The target is a winged helix DNA-binding protein from Aurantiacibacter.

Target sequence: MAKNNDRLGRMFGDAYELWQRETYGGLAADGMSDIRPAHSPVFRHISARGSRVVDLAQLAGMTKQSMAYLVNSLAEAGYVQVESDPQDGRARLVRLTAKGEQADKTLASRSRAFEARVQHSIGAERMEDLKSLVAAVLDAHGGDLDR

Starting minibinder sequence: SEREEAEALARRFKRSLASRGMSPPRAARAGYVLRRLLASRDEDEREEGRALIRKFVAASGVSPEMAELLRRVL

In silico complex, binder last:
């Protein structure tokens, strides 16, 4: 069988990497040179109440060790803090610090700007269609979303 | 859990819209928007989500039960 150069998985990966570069690229100008695209799984999955490293790892499809490395990097830079879970003193919750929350707002703003550039390029109607089709793909494979 | 509850509500919202004629992809997007709104820490994002939810409801309508649930959580 001939290989398909436009396999959907390849295209999704390339689009995600583009979003990472556009959202995380150039943060040095905002005083956040210690945040890199590799940190995106933390910011994308951390909850307002805090998250356990194992839960972040599972959501991101990463090993606990790899996620712990990212969390520790952000903690050393002051964007997150690790604290005891009030419900289980042996568990550790990861929370955004005030510095981390400001970074999160900057990343959100950059993500919205990226989206605006895409919409300018392909048009509002096609952008709406794109979002609907991606949501349908996620719904078909999300498990919990299908229940 | 908070996540499980948000996912369940989003699934119900999607199904309510679809049962009233909204296309499956668009109904899936409406559910996605609701789930993200409920998880958001950013008030600007939450307000944008509310506006989108109102547009989805206006486009297709939802059950009276779903309308009440949305009023309580939005």

All structures and binding outcomes here are computed predictions, and none has been checked by experiment.

What does R11K do in the binder's first helix? It is predicted to be harmless, with no gain, so the starting design remains the parent, the best design so far on which each variant is built. Arg11 only grazes the target's Asp144 and Arg147, and lysine makes no lasting contact, suggesting a peripheral position. A salt bridge from binder Glu2 to target Arg49 also disappears without evident cost.

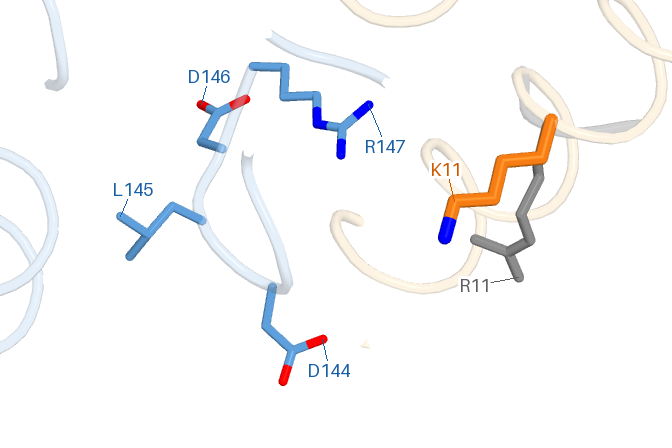
R11K near target Asp144 to Arg147, with the old side chain in gray, the new one in orange and target residues in blue. Here and below, any dashes link polar atoms that lie close in one sampled model; only those that persist from model to model count as bonds in the text.

How does R29Y fare in the second helix? It scores below the parent and is dropped. Arg29 forms a salt bridge with target Glu128 and lies against Lys131 and Ser132, despite sharing the lysine's charge. Tyrosine keeps that packing and adds target Ala135, but no longer engages Glu128, which pairs with binder Arg26. Losing the direct link to Glu128 may be the cost.

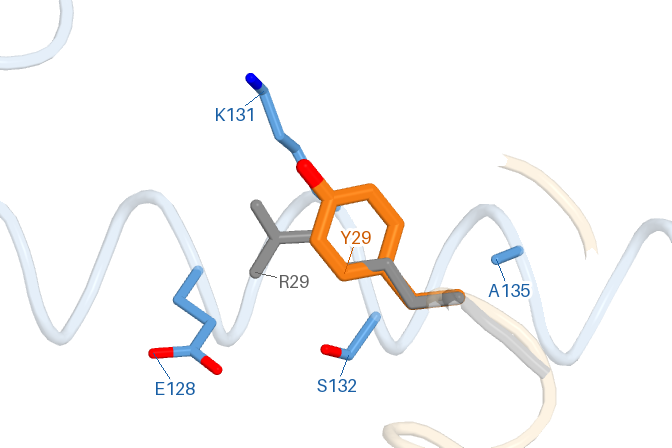
R29Y beside target Glu128, Lys131, Ser132 and Ala135.

What about a neutral amide at the same position, R29Q? This substitution is predicted to weaken binding. Glutamine still rests on target Lys131 and Ser132, and trades the Glu128 salt bridge for a hydrogen bond. In this parent, that seems an incomplete replacement, even with binder Arg26 picking up a salt bridge to Glu128.

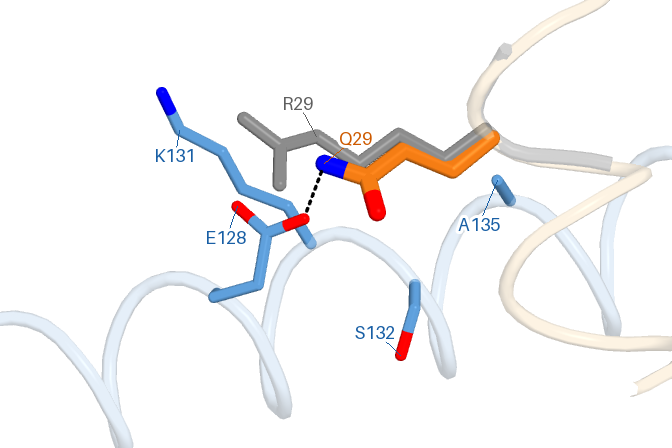
R29Q with target Glu128, Lys131, Ser132 and Ala135.

What happens when P24Q and L38P are made together? The pair is predicted to strengthen binding, and this variant becomes the parent. Both positions lie in the second helix, and neither holds a steady contact with the target before or after. Elsewhere, binder Arg3 loses its packing against target Leu59. Removing one proline and adding another could alter the helix's shape, but the contacts do not explain the gain, and neither substitution can be credited alone.

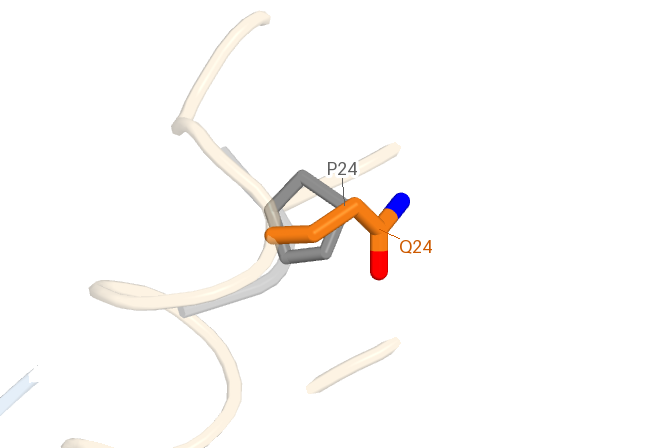
P24Q, with no target residue near enough to be drawn.

Does an aromatic ring later in that helix, R35Y, make a difference? The variant scores about level with the parent and is not kept. Arg35 has no regular partner on the target, whereas tyrosine settles against target Leu145. An added hydrophobic contact does not necessarily improve the prediction.

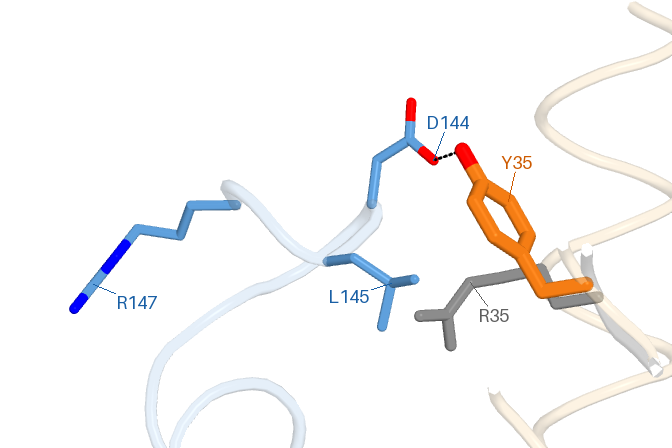
R35Y near target Asp144, Leu145 and Arg147.

What comes of removing a hydroxyl group with Y32F? The substitution is predicted to be harmful, so Tyr32 stays. Either ring reaches from the second helix to target Leu138, which leaves the difference unexplained by the contacts. The hydroxyl may suit a partly exposed site, where a wholly nonpolar ring would interact less well with water.

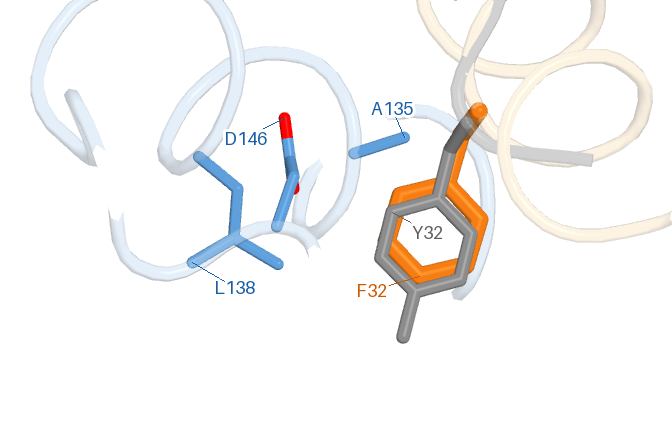
Y32F beside target Ala135, Leu138 and Asp146.

How does the second helix respond to A28L? This variant scores far below the parent. Ala28 nestles against the target's Ala135, Ala136 and Asp139, but with leucine the binder can no longer be placed reliably on the target. The likely reason is space: a methyl group fits between closely approaching helices, where a larger, branched side chain would force them apart.

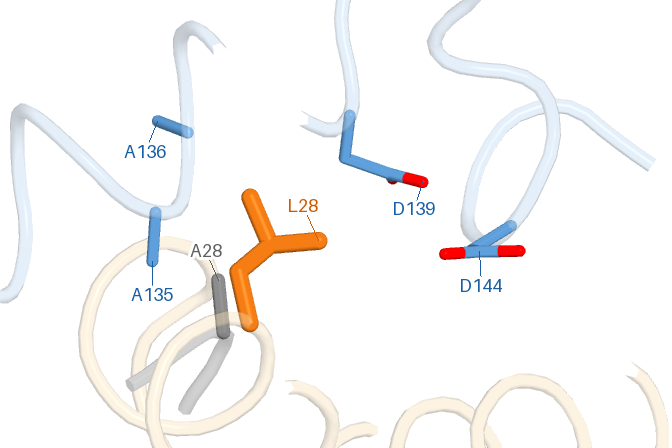
A28L with target Ala135, Ala136, Asp139 and Asp144.

And D44P, at the beginning of the third helix? It is predicted to be helpful and is carried forward. Aspartate only brushes target Arg112, while proline packs against it. Nearby, binder Asp42 gains contact with target Ala108, and binder Arg41 gives up its packing on target Ser47. Proline is often comfortable in a helix's first turn, and its rigid ring may steady the neighboring loop against the target.

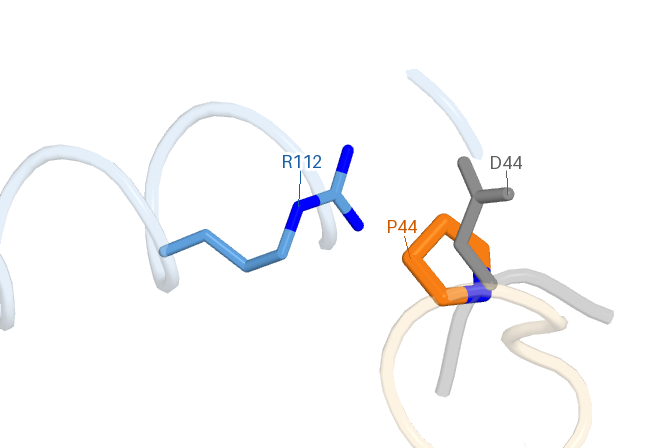
D44P next to target Arg112.

What does a short polar side chain, R29S, do in this new parent? It is predicted to weaken binding. Serine retains the contact with target Ser132 but loses arginine's packing on Lys131 and its salt bridge to Glu128. Binder Arg26 pairs with Glu128 and binder Pro25 meets target Leu133, yet these gains fall short. Serine is probably too small to cover this patch.

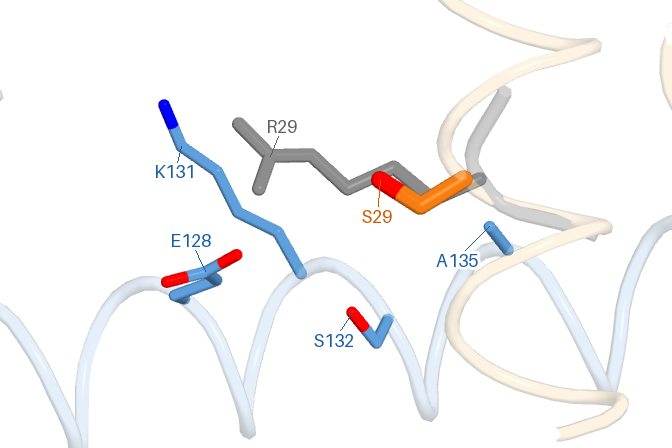
R29S facing target Glu128, Lys131, Ser132 and Ala135.

What if Y32E exchanges the second helix's tyrosine for an acid? The result scores far below the parent. Tyr32 lies against target Leu138, whereas the glutamate variant has no dependable modelled position on the target. Replacing a broad ring with a charge beside leucine probably sacrifices hydrophobic packing and makes it costly to shed water.

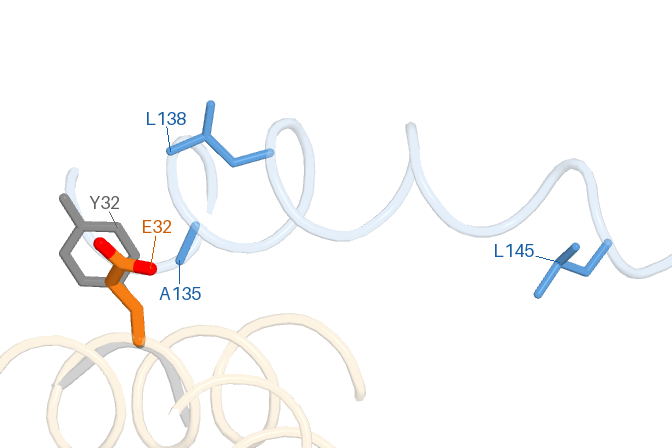
Y32E near target Ala135, Leu138 and Leu145.

How does R41W fare in the loop between the second and third helices? It is predicted to weaken binding greatly. Arg41 hydrogen bonds to the backbone of target Phe43 and Ile46, lies against Ile46 and Ala48, and forms a salt bridge with Asp104. Tryptophan touches target Ile46, Ser47 and Leu96 but reproduces none of those polar bonds. Binder Asp42 and Pro44 also lose their hold on target Arg112, and Asp42 leaves Ala108, although binder Pro25 gains target Leu133. The bulky ring appears to unsettle the whole loop.

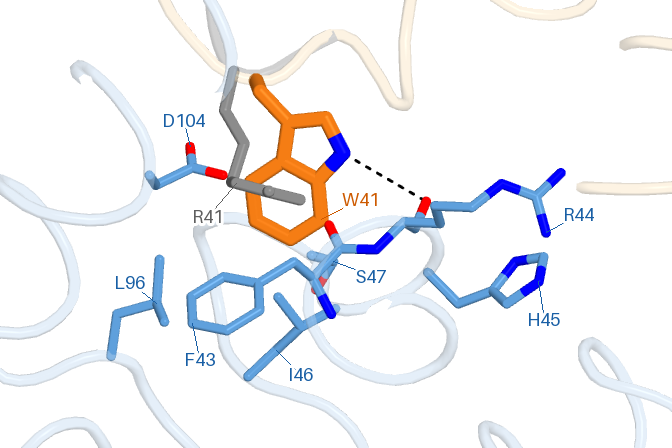
R41W among target Phe43 to Ser47, Leu96 and Asp104.

What does R29Q do now that the parent carries P24Q, L38P and D44P? This time it is predicted to be harmless, though it is not adopted. Glutamine again replaces the salt bridge to target Glu128 with a hydrogen bond, and it keeps Ser132 while losing Lys131. Binder Arg26 now packs on target Glu128 and pairs with Asp129, and binder Pro25 reaches target Leu133. These neighbors may offset a substitution that was costly in the starting design.

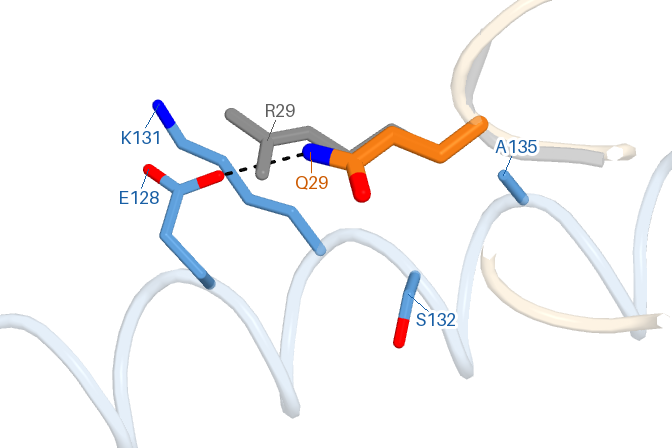
R29Q in the later parent, with target Glu128, Lys131, Ser132 and Ala135.

And R29Y on that same background? It scores above the parent and takes its place. Tyrosine gives up the salt bridge but lies across target Glu128, Lys131 and Ser132, without putting a positive charge next to the lysine. Binder Arg26 bridges to Glu128 and binder Pro25 adds target Leu133, although binder Glu48 comes near the like-charged target Glu115. In the starting design, tyrosine met target Ala135 and missed Glu128, so the intervening substitutions may have changed how the ring sits. A rejected substitution can be worth retesting in a new parent.

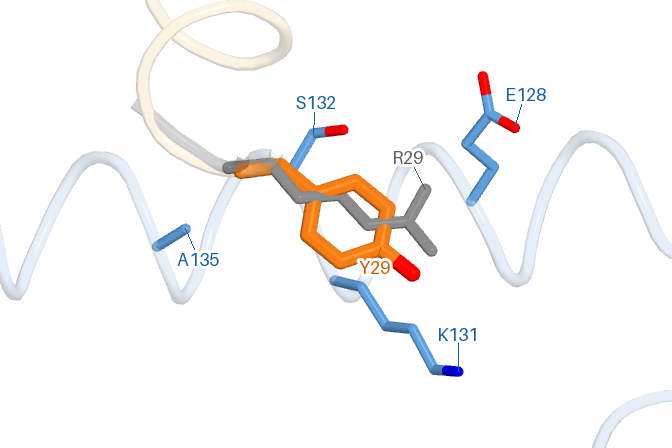
R29Y in the later parent, beside target Glu128, Lys131, Ser132 and Ala135.

What follows from a branched hydrophobic residue in the loop, R41I? The substitution is predicted to be harmful. Isoleucine packs against target Ile46, Ser47 and Ala48, where arginine's packing in this parent is limited to Ala48. However, its side chain cannot hydrogen bond to the target backbone at Phe43 and Ile46 or pair with Asp104. Those polar bonds appear to be worth more than the added packing.

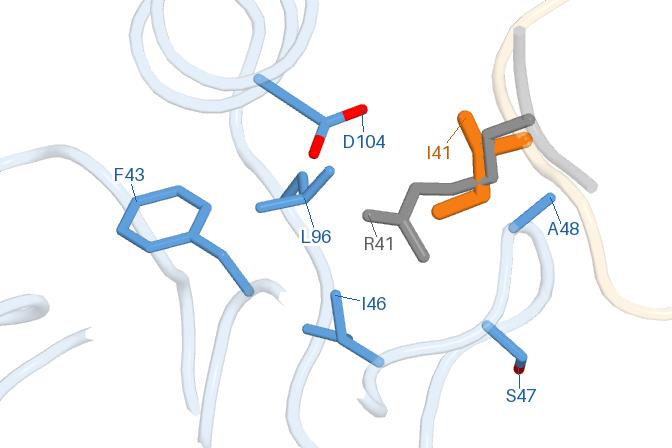
R41I with target Phe43, Ile46, Ser47, Ala48, Leu96 and Asp104.

How does P25L turn out, near the start of the second helix? It scores below the parent. Pro25 fits against target Ser132, Leu133 and Ala136, while leucine keeps only Leu133. Binder Phe56 also loses contact with target Glu128, and binder Glu7 approaches the similarly charged target Asp144. The compact proline ring seems to match this surface better than a longer side chain does.

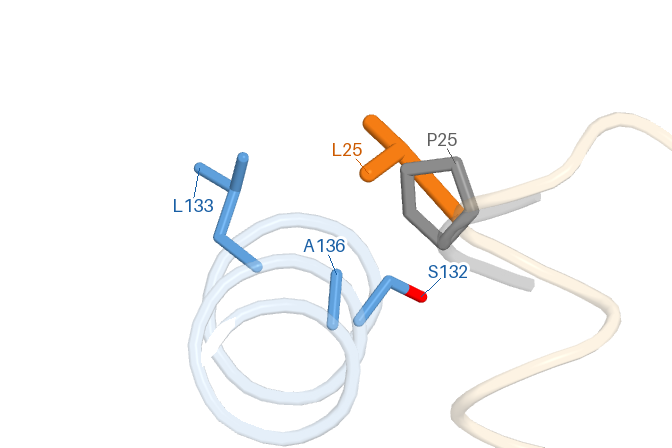
P25L against target Ser132, Leu133 and Ala136.

What about a smaller side chain in the loop, R41V? Valine is predicted to weaken binding, and Arg41 stays. The contact with target Ala48 survives, but the backbone hydrogen bonds and the Asp104 salt bridge are gone, as is binder Phe56's contact with target Glu128. Tryptophan, isoleucine and valine differ widely in size, so their shared decline points to the loss of arginine's charged, hydrogen-bonding tip.

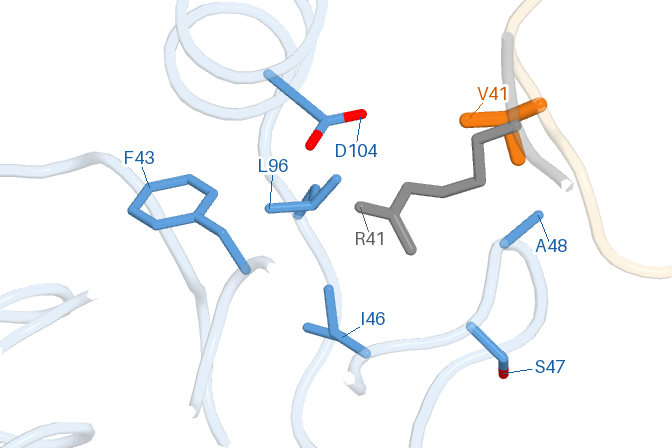
R41V among target Phe43, Ile46, Ser47, Ala48, Leu96 and Asp104.

Does adding a hydroxyl in the third helix with F56Y change anything? Predicted binding stays about the same, and the parent keeps phenylalanine. Both rings rest on target Glu128, and tyrosine adds a hydrogen bond to it. That bond may do little more than replace those the two groups would make with water.

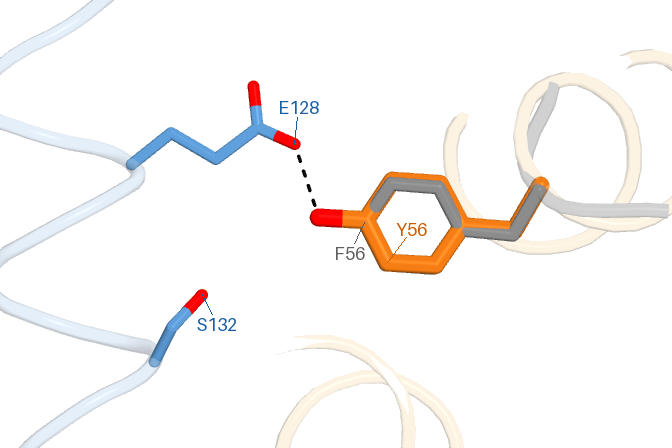
F56Y near target Glu128 and Ser132.

What is the effect of K55S, one position earlier? It is predicted to be harmless, but brings no advantage and is left behind. Lys55 forms a salt bridge with target Glu128, whereas serine has no persistent contact, and binder Phe56 loses its packing on that glutamate too. These contacts may be dispensable because binder Arg26 and Tyr29 already engage Glu128.

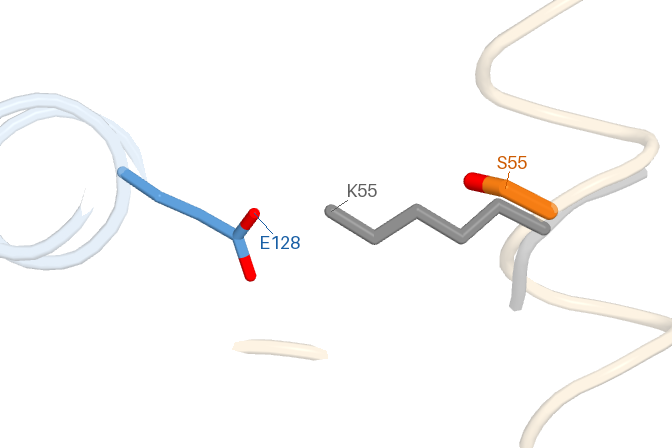
K55S with target Glu128.

How do R3Y in the first helix and R35K in the second work together? The variant scores roughly even with the parent, which is retained. Arg3 only skims target Leu59 and Arg147, while tyrosine packs against Arg147. Arg35 sits near the positive charge of that same target residue, and lysine makes no consistent contact. The salt bridge from binder Glu2 to target Arg49 is lost. These effects could be individually small or could cancel, and the paired substitutions cannot show which.

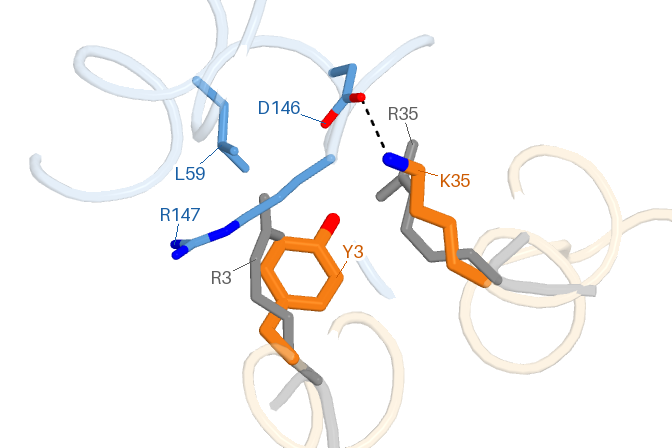
R3Y and R35K with target Leu59, Asp146 and Arg147.

The best design overall carries P24Q, R29Y, L38P and D44P. It scores far above the starting design, and its interface is predicted with confidence.

Final sequence: SEREEAEALARRFKRSLASRGMSQPRAAYAGYVLRRLPASRDEPEREEGRALIRKFVAASGVSPEMAELLRRVL

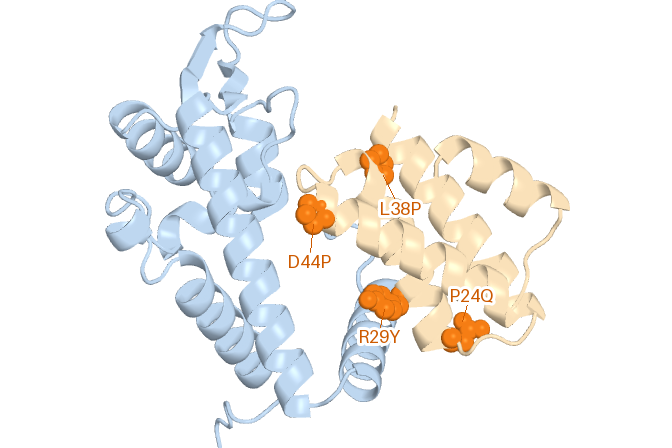
The final complex, with the target in pale blue, the binder in pale orange and side chains that differ from the start as orange spheres.

What, then, does this target want from a binder? Along the target helix from Glu128 to Asp139, the predictions favor compact side chains where the fit is close and tyrosines on the neighboring surfaces. Binder Pro25 meets target Ser132, Leu133 and Ala136, and binder Ala28 meets Ala135, Ala136 and Asp139. Binder Tyr32 covers target Leu138 and is preferred to both phenylalanine and glutamate. Binder Tyr29 spans target Glu128, Lys131 and Ser132, with binder Arg26 supplying salt bridges to Glu128 and Asp129, but this tyrosine is favored only in the parent that already has P24Q, L38P and D44P.

At the other patch, the predictions favor arginine at binder position 41, bonding to the target backbone at Phe43 and Ile46 and to the charge of Asp104. They also favor proline at position 44 against target Arg112, supported by binder Asp42. Binder positions 3, 11, 35, 55 and 56 tolerate the substitutions tried. The changes to avoid, by these predictions, are leucine at 25 or 28, a side chain as short as serine at 29, an acid at 32, and hydrophobic replacements for Arg41.